Mutations in a minibinder designed against a helix-turn-helix protein

The target was a helix-turn-helix protein from Acidaminococcaceae.

Target sequence: MDGNLKGVGVRIRDARKKRGLSQAELAERLNISLSHMGDIETGRTNFGVDILMRITEVLQISADLLLRTDVPEVNAIFASEFQEITEGCTISEKEAMLQTLRSMKAVFIDNRKRK

Starting binder sequence: SSAALREAKAVFDRNRREDPGLARFVDAQERLLRLLARLGVSEEDLRQGARVAEAQFRRLRRSR

This is the structural model for those sequences.
Amino acid sequence: MDGNLKGVGVRIRDARKKRGLSQAELAERLNISLSHMGDIETGRTNFGVDILMRITEVLQISADLLLRTDVPEVNAIFASEFQEITEGCTISEKEAMLQTLRSMKAVFIDNRKRK
Amino acid sequence: SSAALREAKAVFDRNRREDPGLARFVDAQERLLRLLARLGVSEEDLRQGARVAEAQFRRLRRSR
Repeated sequence: MDGNLKGVGVRIRDARKKRGLSQAELAERLNISLSHMGDIETGRTNFGVDILMRITEVLQISADLLLRTDVPEVNAIFASEFQEITEGCTISEKEAMLQTLRSMKAVFIDNRKRK
Repeated sequence: SSAALREAKAVFDRNRREDPGLARFVDAQERLLRLLARLGVSEEDLRQGARVAEAQFRRLRRSR
């Protein structure tokens, strides 16, 4: 269970290394401690959408990482936000929201292939 | 300030007026699209996402 965040953390580390940034340099750009950055990359801590978005901005990685259903850690973070968004919706409305998300994901993946 | 989100807002506002019984669902769709914008989804993809949301709204209306 806690290992679910290691997949996202590994992807963050890989993207950081591809940009030529040290862990300390990324932490500085994000305005977080080096210790916090280390915990994020090793999956030792959960982090919210706001921190994840700052990471994606600094590393210039696309939102499709956040929509990958094959990365459970990303799905878990998004699922928490999705649950809040759909709070109070009926079962049929929640099902329609899931179909909305699946359809959006299919469109986003297809657009990337055309580039 | 996203042009795609402004365009989408007009669609969501119209849909809420068209079917007040689905207002909560439309609110959820709008919040989802705004979350995707915060997550860095491109303007082109946000416009496509809004079209997907419109289609799902109409589908849900027909099933009621």

All structures and effects on binding described here came from a structure prediction model and are presumably reasonable estimates, but none was measured.

Variant 1 introduced D45E and Q56D into helix 3 of the starting binder, which served as the first template. D45 had packed against target F108 and hydrogen-bonded to N111, while Q56 had rested on target Q99 and T100. The pair was predicted to destabilize the complex. E45 kept the F108 contact but lost the hydrogen bond, and D56 left Q99 to form hydrogen bonds with the side chain and backbone of T100. Binder L39 also lost contact with target M53. The new bonds apparently did not offset these losses, and the template was retained.

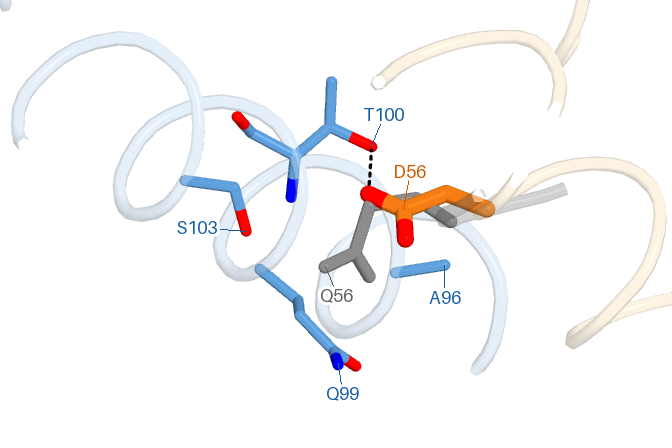
Q56D near target A96, Q99, T100 and S103, with the old side chain in gray, the new one in orange and target residues in blue. Only one of the repeated predictions is pictured each time, with dashes for its possible hydrogen bonds; the text follows the consensus of the predictions, so the two can differ.

Variant 2 combined Q56D with A28S in helix 2, where the alanine had packed against target I85 and M97. It ranked worse than the template. S28 preserved both contacts and added a hydrogen bond to the I85 backbone, and D56 again bonded to T100. Burying polar groups costs them their interactions with water, which may have outweighed the added bonds, although neither mutation could be blamed individually.

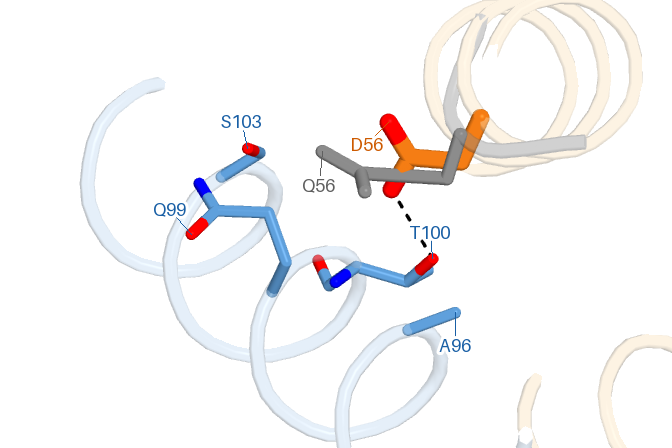
Q56D beside target A96, Q99, T100 and S103.

Variant 3 carried only L60I, late in helix 3, where the leucine had touched target E93 and A96. The mutation was predicted to destabilize the complex. I60 reached E93 but no longer A96, probably because isoleucine branches close to the backbone and covered this patch less well.

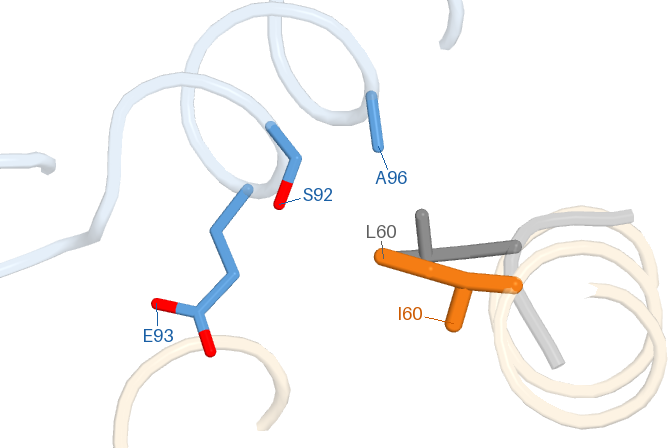
L60I with target S92, E93 and A96.

Variant 4 joined L35F in helix 2 to D45E and Q56D. In the template, L35 lay against target V49 and F78, D45 against F108 and N111, and Q56 against Q99 and T100. This combination ranked better. F35 kept the leucine's partners and extended to E81, E45 packed against V107, F108 and N111, and D56 bonded to T100. Binder R31 gained a hydrogen bond to the target I85 backbone, and binder L32 and L36 reached target I85 and M104, respectively, while L39, V52 and L60 lost some packing. Only L35F distinguished this sequence from variant 1, so the phenylalanine accounted for the reversal, plausibly by covering more surface. All three mutations entered the template.

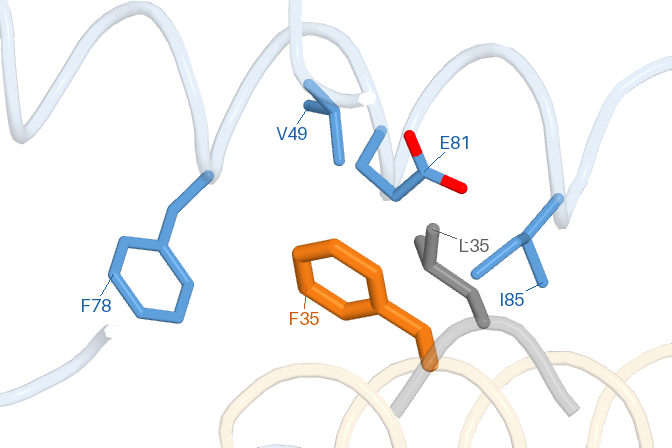
L35F among target V49, F78, E81 and I85.

Variant 5 made two changes in helix 2, V26T and F35R. V26 had no persistent contact with the target, whereas F35 had packed against target V49, F78 and E81. Together they were predicted to stabilize the complex. R35 left V49 and F78, lay along I77 and I85, and formed a salt bridge with E81. The neighboring contacts shifted too, with binder L32 reaching target I77 and binder L36 exchanging target M104 for E73 and V74. Arginine can offer both a long aliphatic stem and a positive charge, making it the likelier contributor, but an indirect effect of T26, which also made no lasting contact, was not excluded. This variant became the template.

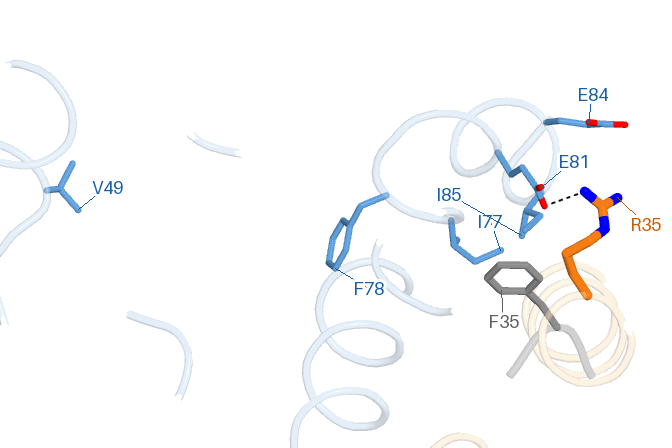
F35R with target V49, I77, F78, E81, E84 and I85.

In variant 6, F25W enlarged a helix 2 side chain that had rested on target E93, A96 and M97. It ranked worse. W25 lost E93, binder A28 and L32 both lost target M97, and D56 lost its hydrogen bond to the target T100 backbone. A new salt bridge between binder R24 and target E93 did not compensate. The larger ring may have held the neighboring residues away from the target.

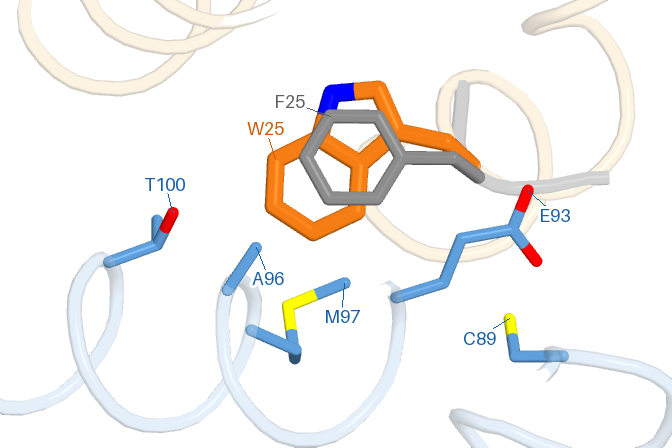
F25W against target C89, E93, A96, M97 and T100.

Variant 7 consisted of E45Q. In the current template, E45 packed against target F108 and formed a salt bridge with R112. The model predicted a strong destabilization of the complex. Q45 still touched F108, but the salt bridge was gone. Since glutamine has nearly the shape of glutamate, the loss most likely reflected the missing negative charge.

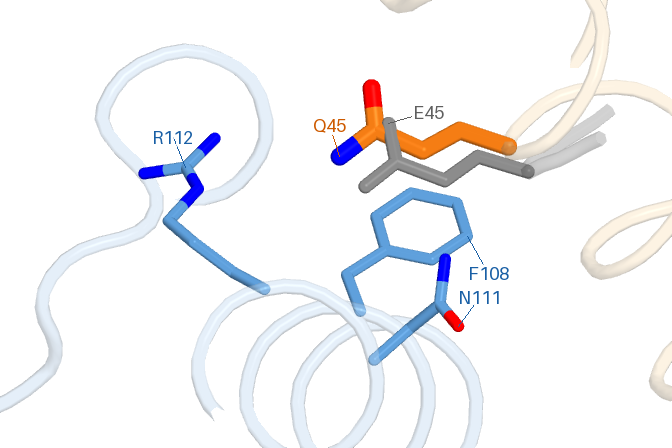
E45Q near target F108, N111 and R112.

Variant 8 altered helix 2 with F25N, Q29L and L39K. F25 had covered target E93, A96 and M97, Q29 had grazed M97 and T100, and L39 had packed against E73 and I77. The variant ranked far worse. It could not be placed reliably on the target, so no new contacts could be assigned. Replacing hydrophobic side chains with polar ones near both ends of the helix was a plausible cause.

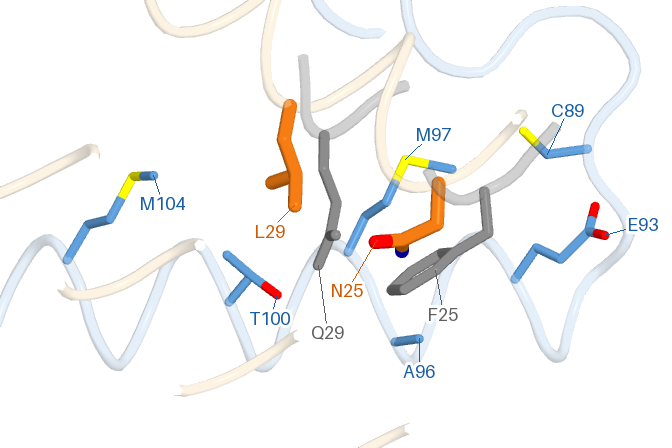
F25N and Q29L with target C89, E93, A96, M97, T100 and M104.

Variant 9 comprised R24T, A28L and R35N, all in helix 2. R24 had lightly touched target G88, C89 and E93, A28 had packed against M97, and R35 had engaged I77, E81 and I85. A large destabilization was predicted, with no dependable binding orientation. Asparagine could not have kept the E81 salt bridge, and leucine may have crowded the space occupied by alanine, but these effects were not separated.

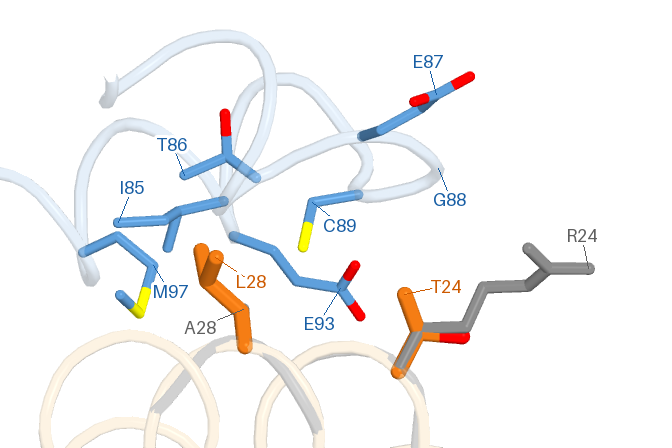
A28L and R24T, with the variant superimposed on the template's pose, near target I85, T86, E87, G88, C89, E93 and M97.

Variant 10 brought together F25L, R35A and A53S. F25 and R35 held the contacts just described, and A53, in helix 3, only brushed target M104. This set ranked much worse than the template, and its position on the target was uncertain. Removing both the aromatic ring and the arginine's charge and stem probably left helix 2 with too little support.

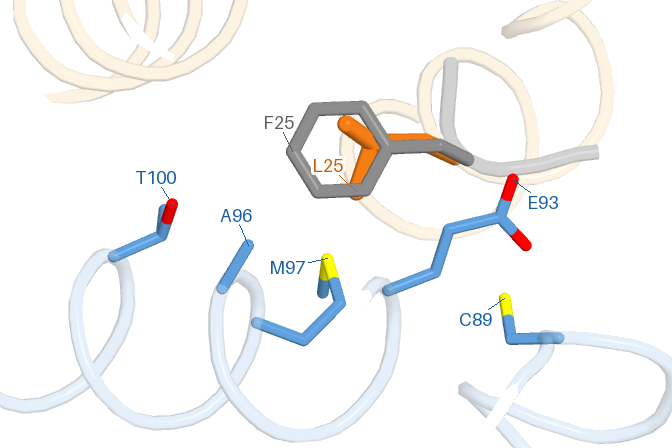
F25L, with the variant overlaid on the template's pose, beside target C89, E93, A96, M97 and T100.

Variant 11 returned to helix 3 with L60F, at a leucine that by then touched only target A96. This single mutation was predicted to stabilize the complex. F60 spread across S92, E93 and A96. Taken with L60I, the result suggested that this patch favored a broad side chain with greater reach. F60 was carried forward in the template.

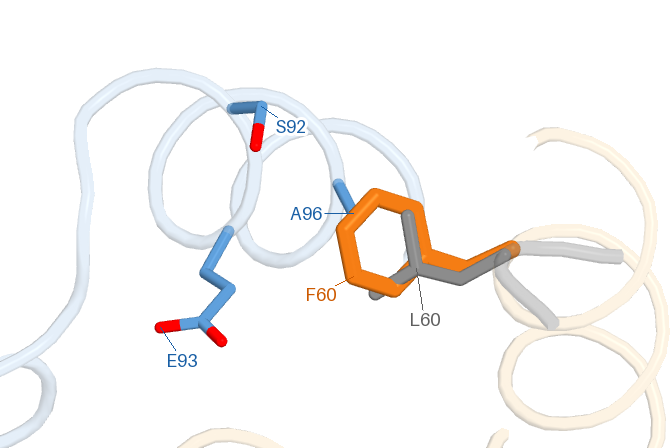
L60F over target S92, E93 and A96.

Variant 12 reversed a charge in helix 2 through R31E. The arginine had packed against target I85 and hydrogen-bonded to its backbone. The ranking was essentially unchanged. E31 made only marginal contact with I85, and binder R35 and L36 lost target I77 and F108, respectively. However, binder A28 picked up I85 and V41 picked up F108, which may have balanced the losses. The hydrogen bond appeared dispensable, and the template kept R31.

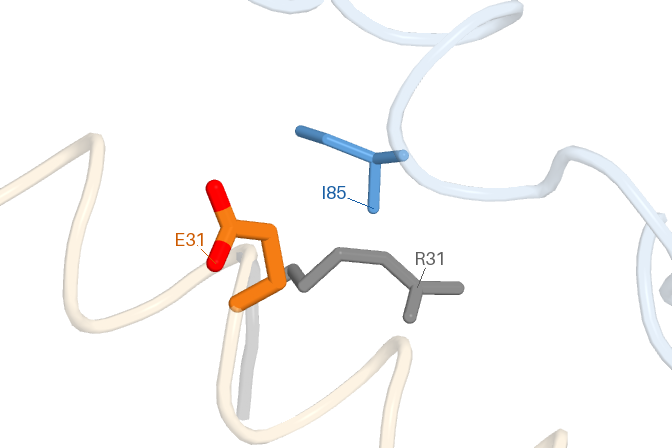
R31E next to target I85, with the template superimposed on the variant's pose.

Variant 13 contained A28S, G40A and E45I. A28 had packed against target M97, and G40, in the loop between helices 2 and 3, had grazed target E73. E45 had contacted target F108, with a hydrogen bond to N111 and a salt bridge to R112. The three mutations were predicted to destabilize the complex markedly. S28 again bonded to the I85 backbone and A40 reached F108, but I45 merely packed against N111. Binder L32 and R35 lost target I77, and L36 lost E73, despite some new packing elsewhere. Loss of the charge at position 45 was a likely contributor, in agreement with E45Q.

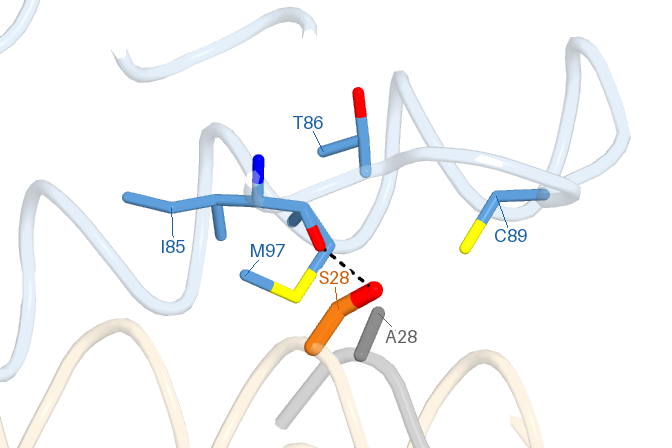
A28S with target I85, T86, C89 and M97.

Variant 14 changed helix 2 by R24N, L32V and L36K. R24 had bonded to the target G88 backbone and formed a salt bridge with E93. L32 had sat among target I77, I85, M97, L101 and M104, and L36 against E73, V74, I77 and F108. The result ranked far below the template. N24 kept the backbone bond without the salt bridge, V32 no longer reached I77 or M104, and K36 retained only F108. Binder R35 and L39 also lost target I77. Shortening one central leucine and replacing the other with a charged residue probably disrupted the hydrophobic core of the interface.

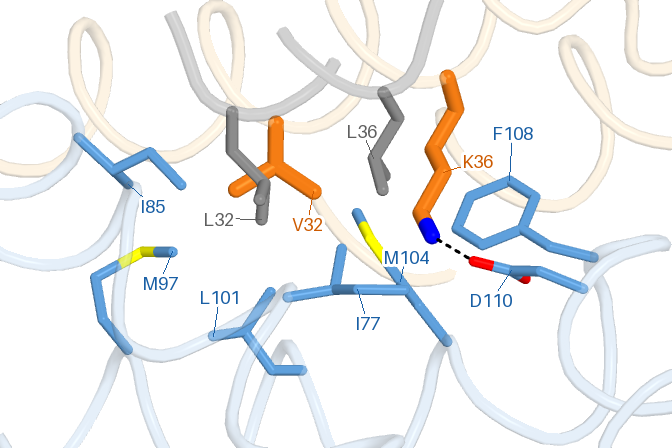
L32V and L36K among target I77, I85, M97, L101, M104, F108 and D110.

Variant 15 paired L22N, in the loop before helix 2, with Q29F. L22 had made slight contact with target E93, and Q29 had packed against target M97. The complex was predicted to be much less stable, and no reliable arrangement emerged. The modest original contacts did not explain so large an effect, although the ring may have been too bulky or L22 may have supported the binder's own fold.

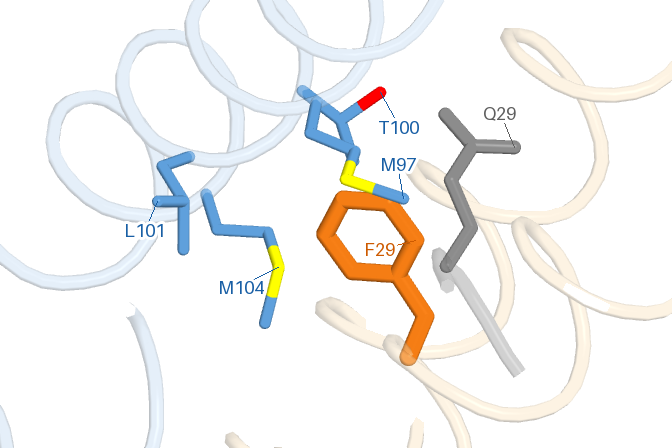
Q29F near target M97, T100, L101 and M104.

Variant 16 lengthened a residue in the loop between helices 2 and 3 through V41L. The valine had packed against target E73. The leucine version ranked worse. L41 contacted F108 instead, and binder Q48 lost target N111, suggesting that the extra length disturbed the seating of the start of helix 3.

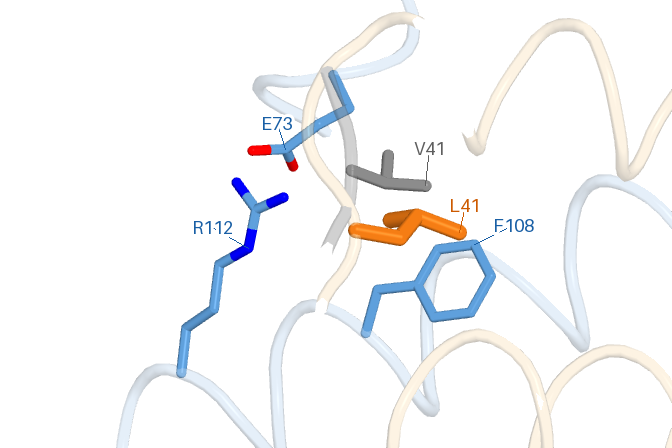
V41L with target E73, F108 and R112.

Variant 17 combined F25L and A28N, on adjacent turns of helix 2. Both original residues had touched target M97, and F25 also covered E93 and A96. The pair was predicted to destabilize the complex severely, leaving no trustworthy placement from which to read contacts. A smaller side chain at position 25 and a larger, polar one at position 28 may both have fitted poorly around the methionine.

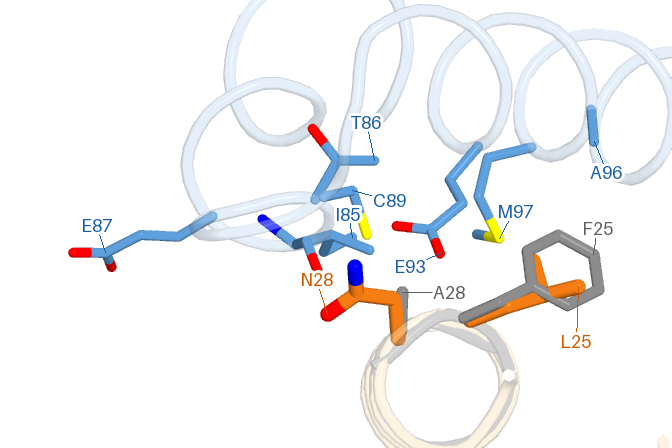
F25L and A28N, with the variant overlaid on the template's pose, near target I85, T86, E87, C89, E93, A96 and M97.

Variant 18 carried R24D and L32F. R24 had engaged the target G88 backbone and E93, and L32 had occupied the hydrophobic site formed by target I77, I85, M97, L101 and M104. The variant ranked worse. F32 preserved all of the leucine's contacts and added V74, whereas D24 only packed against G88, losing both the hydrogen bond and the salt bridge. A negative charge near target E93 may have outweighed any benefit from the ring, though crowding by F32 was also possible.

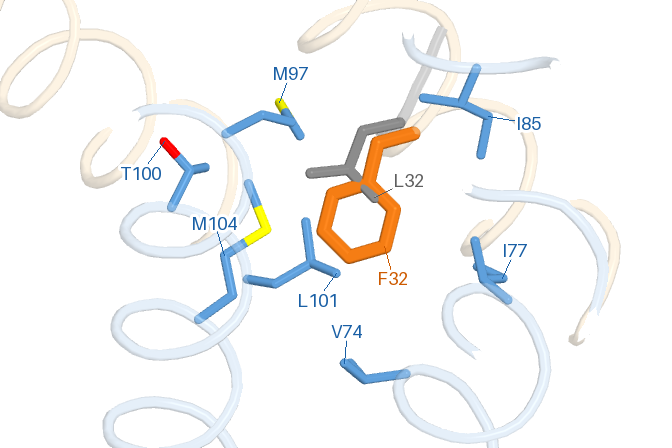
L32F surrounded by target V74, I77, I85, M97, T100, L101 and M104.

The best design overall was variant 11, which differed from the starting binder by V26T, L35R, D45E, Q56D and L60F. It ranked far better than the start, and its interface was predicted with confidence.

Final binder sequence: SSAALREAKAVFDRNRREDPGLARFTDAQERLLRRLARLGVSEEELRQGARVAEADFRRFRRSR

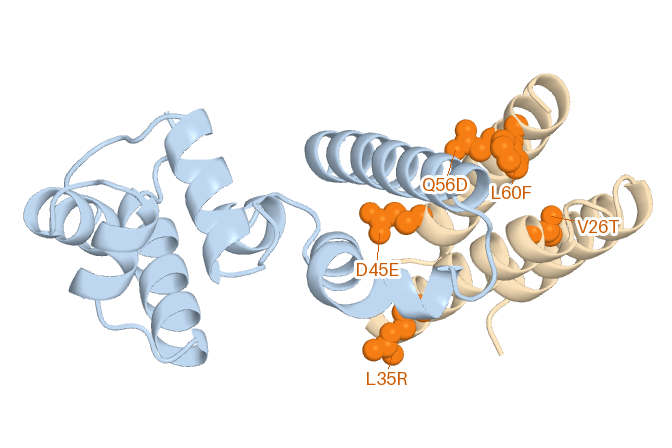
The final complex, with the target in pale blue, the binder in pale orange and the side chains that differ from the start as orange spheres.

The predictions favored a hydrophobic center on binder helix 2, with L32 among target I77, I85, M97, L101 and M104, and L36 and L39 continuing the packing toward E73. Phenylalanine was preferred at position 25, over target A96 and M97, and at position 60, over S92, E93 and A96. Complementary charges surrounded this center. The clearest case was the negative charge of binder E45 opposite target R112, while the pairings of binder R35 with target E81 and binder R24 with target E93 were supported only by combined mutations. Binder D56 hydrogen-bonded to target T100, but its benefit was never isolated, and position 31 tolerated either charge.

The predictions disfavored an uncharged residue at position 45, tryptophan at 25, isoleucine at 60 and leucine at 41. With less certainty, because other mutations accompanied them, they also argued against smaller side chains at 25 and 32, lysine at 36 or 39, and anything larger or more polar than alanine at 28.